Scientist: The target is a YgiT-type zinc finger domain-containing protein from Gammaproteobacteria: MNTRTCSICEMGQLILHTEMVTVEYLGQQDQIESQYSMCDYCNSEQAGADEARFNQLAMNAFKKQELKTV

The starting design is a 93-residue minibinder: LLSDAQLIERITERILALAREFDYDASRESAERAARRIVEAYETTESRVELYDRMRAAVEEEFAGLPPWLLLHVTTSNFEFLARVQGLDMPPN

A model of the two together, with the target as the first chain:
């Protein structure tokens, strides 16, 4: 198993979670997939650089889609 | 080790840089208020998890409309910064 050690408590492993979040752009709403990690020991929710980048790409794709429908 | 004033300055700059990277419009005033609250939490909190939670609350309260994942990333990034420069010698819980 290739998991990262929690940087907050240093005791647990980070488990990747995906959730649907509602976003709005140009008066249109939709849901995008958002990634974050949760520690299996302290239950902290975290987002590292890779997760933030993934989420920003999803948001940028949504914005690009809405611009096409104008 | 960095002084409180140095930590406030560094965390303020880190928040502003992250906001720019992810296209969130953040004022220096809000970033500094969050940074001051983070440093106060660092000075007064006895566990790493509680510190992280107080840092997250500070960022959330000073910045309206953050995507949940960006709130987490700003918080995580600054926690890791504190751990790197100050060596957070406190228990996890």

How does it sit?

Colleague: All the structures and binding outcomes here are computed, not measured. The binder mainly uses helices 3 and 4. Its R48, Y52 and F79 gather around target I8, while R48, Y52, H73 and T76 hydrogen-bond to the target's backbone. Binder F22 and W69 lie against the target helix carrying A52 and Q56.

Scientist: What does W69T/E80T do to the binder?

Colleague: In helix 4, W69 rests on target A52, N55 and Q56, and E80 hydrogen-bonds to target S7. Predicted affinity is about the same, so neither change is kept. T69 gains hydrogen bonds to target S34 and the Q35 backbone, while T80 only grazes S7. Gains and losses may cancel.

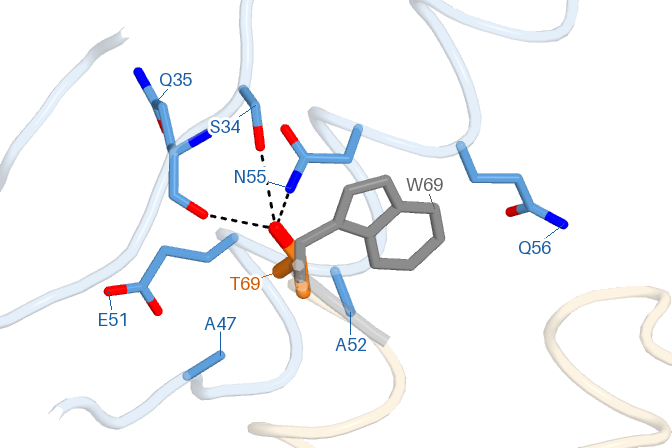
W69T, with the old side chain gray, the new one orange, and target residues including S34, Q35, A52 and N55 blue. Throughout, dashed lines are the polar contacts of just the one model drawn; the text follows the consensus of the predictions, so the two can differ.

Scientist: And E9R/Y24L?

Colleague: Neither E9 in helix 1 nor loop residue Y24 steadily touches the target. Computed binding goes up, and this becomes the working design. The new residues also lack steady contacts, though binder E21 gains a backbone hydrogen bond to target Q56 and binder H73 leaves target A49. The effect is probably indirect and could come from either change.

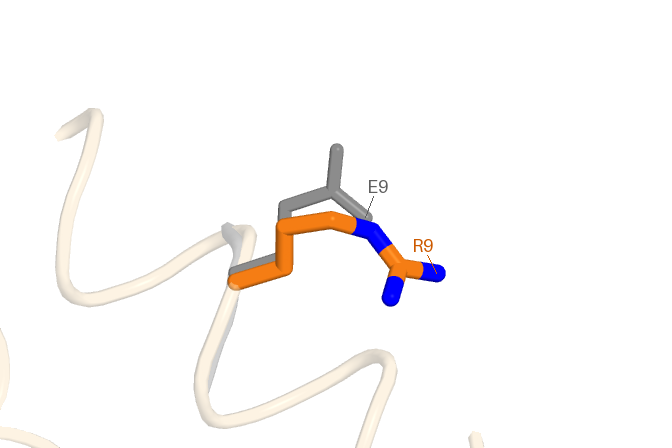
E9R, with no target residue close enough to draw.

Scientist: What about F79W/E80R?

Colleague: In helix 4, F79 lies against target I8, and E80 bonds to target S7. The modelled interface deteriorates. W79 still meets I8, but R80 loses the bond and merely brushes target G48 and A49. Binder L72 and H73 also lose contacts, so the larger pair may unsettle the helix.

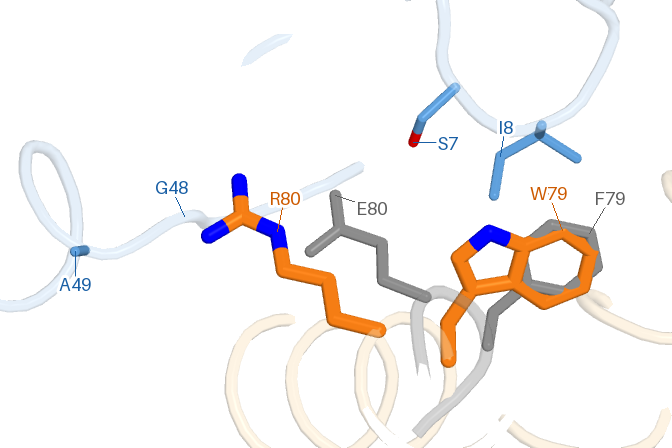
F79W/E80R beside target S7, I8, G48 and A49.

Scientist: How does R48P/H73S fare?

Colleague: R48 in helix 3 bonds to the backbone of target S7 and I8 and forms a salt bridge with target E10. H73 in helix 4 bonds to the target's A47 backbone. This variant is a far poorer predicted binder. Both replacements hardly reach the target, and the binder shifts position. Proline cannot donate arginine's hydrogen bonds and serine is short, so two anchors probably go at once.

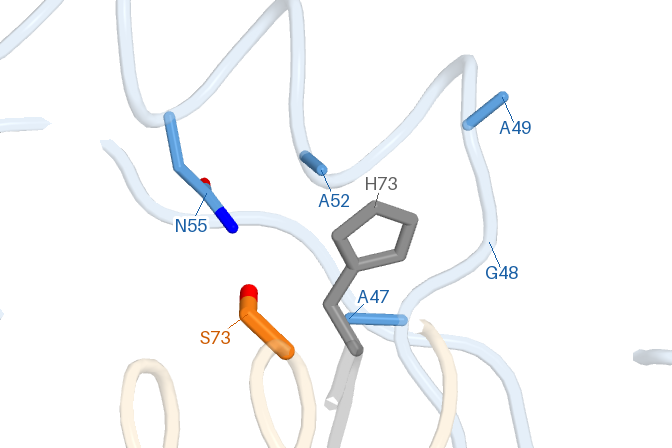
H73S near target A47, G48, A49, A52 and N55.

Scientist: What happens with T76I?

Colleague: T76 in helix 4 hydrogen-bonds to the target's A47 backbone. Predicted affinity is higher, and the change is kept. I76 gives up that bond and nestles against target I8 and Q46. Isoleucine is branched like threonine but larger and nonpolar, so burying this patch seems worth more than the bond.

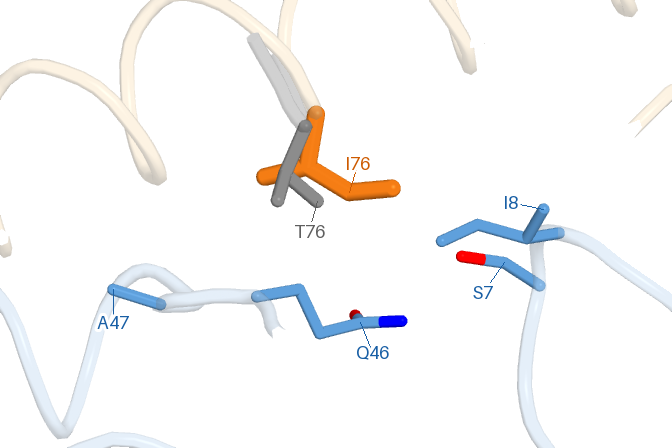
T76I among target S7, I8, Q46 and A47.

Scientist: And Q6E/I76T?

Colleague: Q6 in helix 1 has no steady contact, while I76 touches target I8 and Q46. Computed binding goes down. T76 recovers the bond to target A47 but loses that packing, the likely cost.

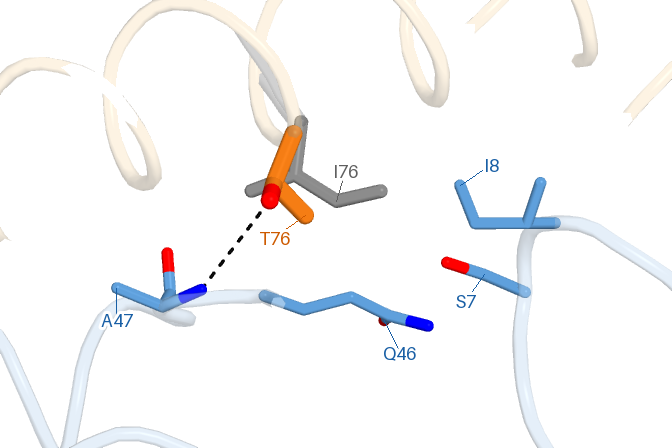
I76T with target S7, I8, Q46 and A47.

Scientist: What comes of L1G/A19F?

Colleague: Neither L1, at the binder's tip, nor A19 in helix 1 holds a target contact. The modelled interface improves, and both changes join the working design. Neither new residue engages the target, but binder R56 gains a salt bridge with target E45. That may help, though the contacts don't explain how it arises.

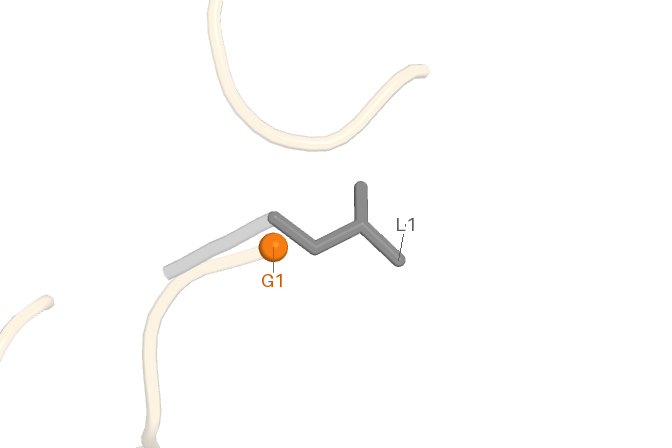
L1G, with no target residue within drawing range.

Scientist: What about E40D/F79Y?

Colleague: E40 in helix 2 has no lasting contact, and F79 leans on target I8. Computed binding holds level, so the working design stays. Y79 keeps the packing and bonds to I8's backbone, while binder R48 loses its bond there, perhaps an even trade.

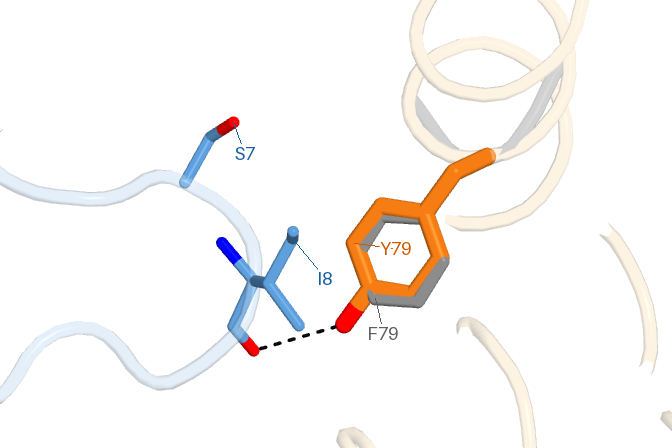
F79Y next to target S7 and I8.

Scientist: And H73L/E80N?

Colleague: H73 bonds to target A47 and touches A52, while E80 bonds to target S7. Predicted affinity is lower. N80 preserves its bond, but L73 touches only target G48. Leucine's side chain cannot hydrogen-bond, making it the likelier cause, though it isn't tested alone.

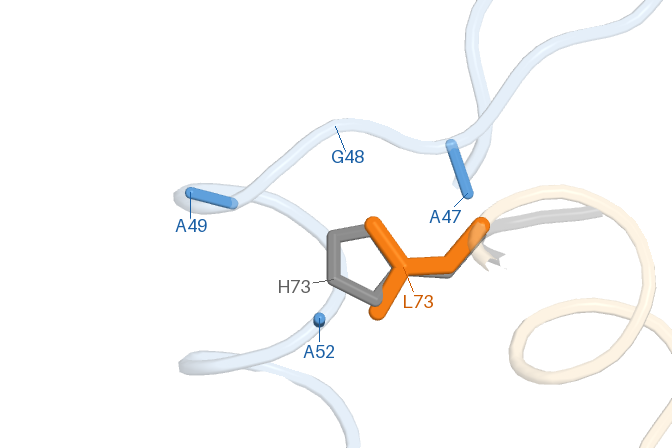
H73L facing target A47, G48, A49 and A52.

Scientist: How does I76T/P92L do?

Colleague: I76 covers target I8 and Q46, and loop residue P92 rests on target C9 and M11. The modelled interface deteriorates sharply. T76 returns to target A47, and L92 keeps C9 but loses M11. The drop exceeds that with Q6E/I76T, suggesting that rigid proline helps seat the binder's tail.

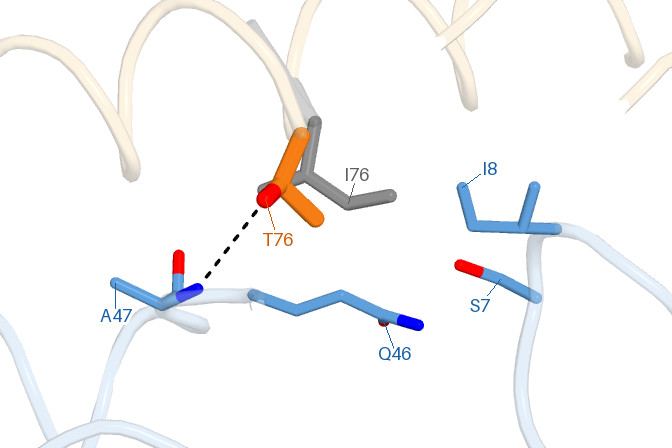
I76T alongside target S7, I8, Q46 and A47.

Scientist: What does L72I do alone?

Colleague: L72 in helix 4 lies against target E45 and Q46. The variant is a poorer predicted binder. I72 keeps both and adds target A47, but binder Y52 loses its packing against E45. Branching nearer the backbone may disturb the neighbouring fit.

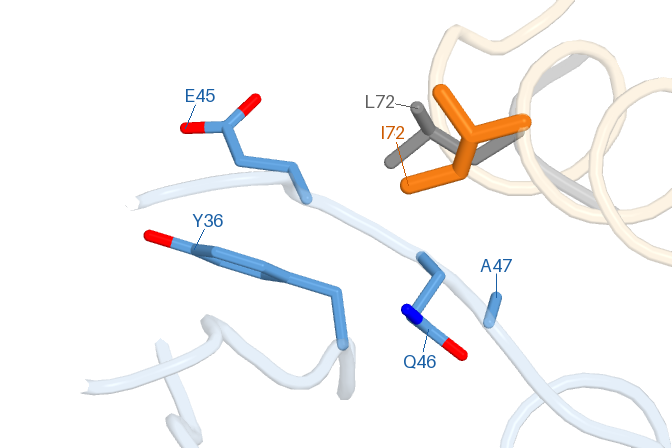
L72I with target Y36, E45, Q46 and A47.

Scientist: And D25E/T44S?

Colleague: Binder D25, in a loop, and T44, in helix 2, make no steady target contact. Predicted affinity is essentially unchanged, and neither change is kept. The replacements are chemically similar and also make none, which probably explains it.

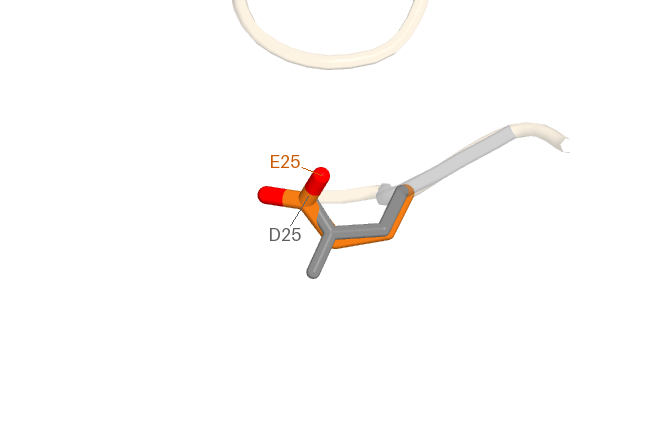
D25E, with no target residue near enough to show.

Scientist: What about T45V/I76T?

Colleague: Binder loop residue T45 has no regular target partner, while I76 meets target I8 and Q46. Computed binding goes down. V45 finds no partner either, and T76 trades that packing for target A47, probably the source of the loss.

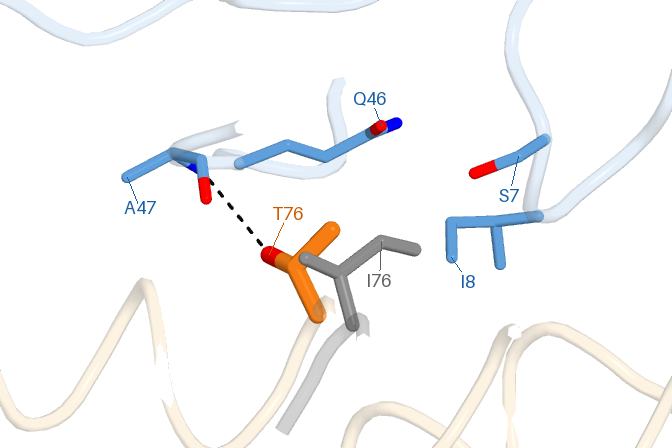
I76T near target S7, I8, Q46 and A47.

Scientist: And S30T/I76T?

Colleague: S30 in helix 2 lacks steady contacts, and I76 has those same partners. Predicted affinity is lower. T30 adds no contact, T76 bonds to target A47, and binder H73 loses its packing there. Losing isoleucine is again the common thread.

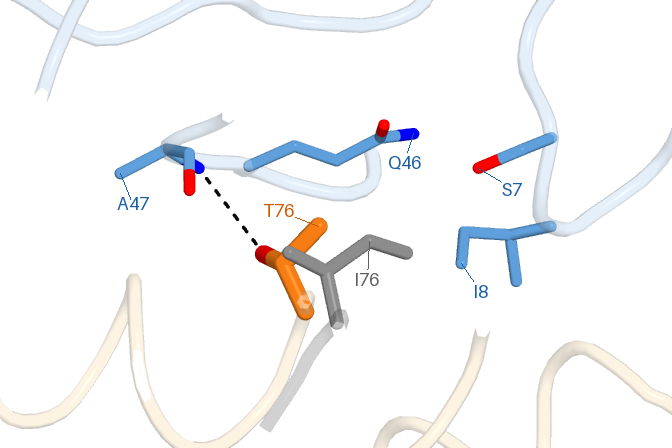
I76T beside target S7, I8, Q46 and A47.

Scientist: What happens with Q6E/L66Y?

Colleague: Neither Q6 nor loop residue L66 engages the target. The modelled interface is about as good as before, so the working design stands. E6 and Y66 make no steady contacts either, which supports blaming I76T in the earlier Q6E pairing.

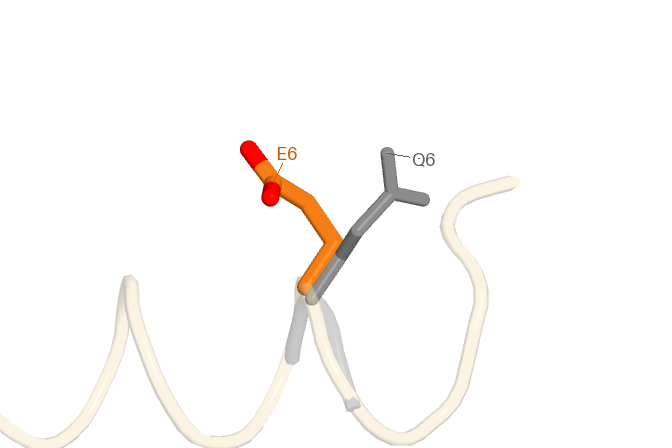
Q6E, with no target residue close enough to appear.

Scientist: How about Y52W/H73Y?

Colleague: Y52 in helix 3 touches target I8, S44 and E45 and bonds to E45's backbone, while H73 bonds to the target's A47 backbone. Computed binding goes down steeply. Both larger rings still touch the target, but both bonds vanish, as does binder R48's salt bridge with target E10. Bulk apparently cannot replace well-placed polar groups.

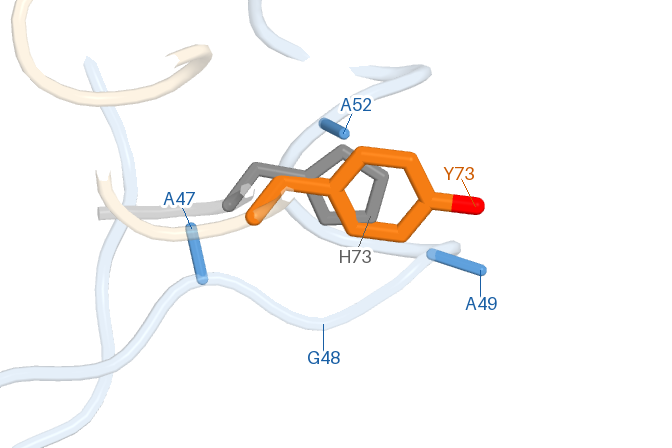
H73Y against target A47, G48, A49 and A52.

Scientist: Which design is best overall?

Colleague: The one carrying L1G/E9R/A19F/Y24L/T76I, a far better predicted binder than the start, with a confidently modelled interface: GLSDAQLIRRITERILALFREFDLDASRESAERAARRIVEAYETTESRVELYDRMRAAVEEEFAGLPPWLLLHVTISNFEFLARVQGLDMPPN

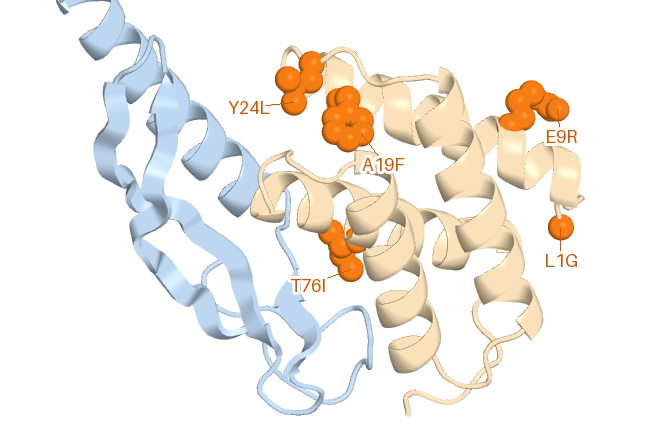
The final complex, with the target pale blue, the binder pale orange, and side chains that differ from the start as orange spheres.

Scientist: So what does this target want from a binder?

Colleague: The predictions favor nonpolar cover for target I8, with isoleucine rather than threonine at binder position 76 and phenylalanine or tyrosine at 79. They favor side chains that hydrogen-bond to the target's backbone, namely binder R48, Y52 and H73, although each is only changed in a pair. Binder R48 and R56 add positive charges opposite target E10 and E45, while binder F22, V49, W69, L72 and P92 supply the surrounding packing. Position 69 seems more forgiving, and changes outside the interface may help indirectly.

The predictions argue against isoleucine at 72, enlarging 79 and 80 together, probably leucine at 92, and replacements at 48, 52 or 73 that give up the backbone hydrogen bonds.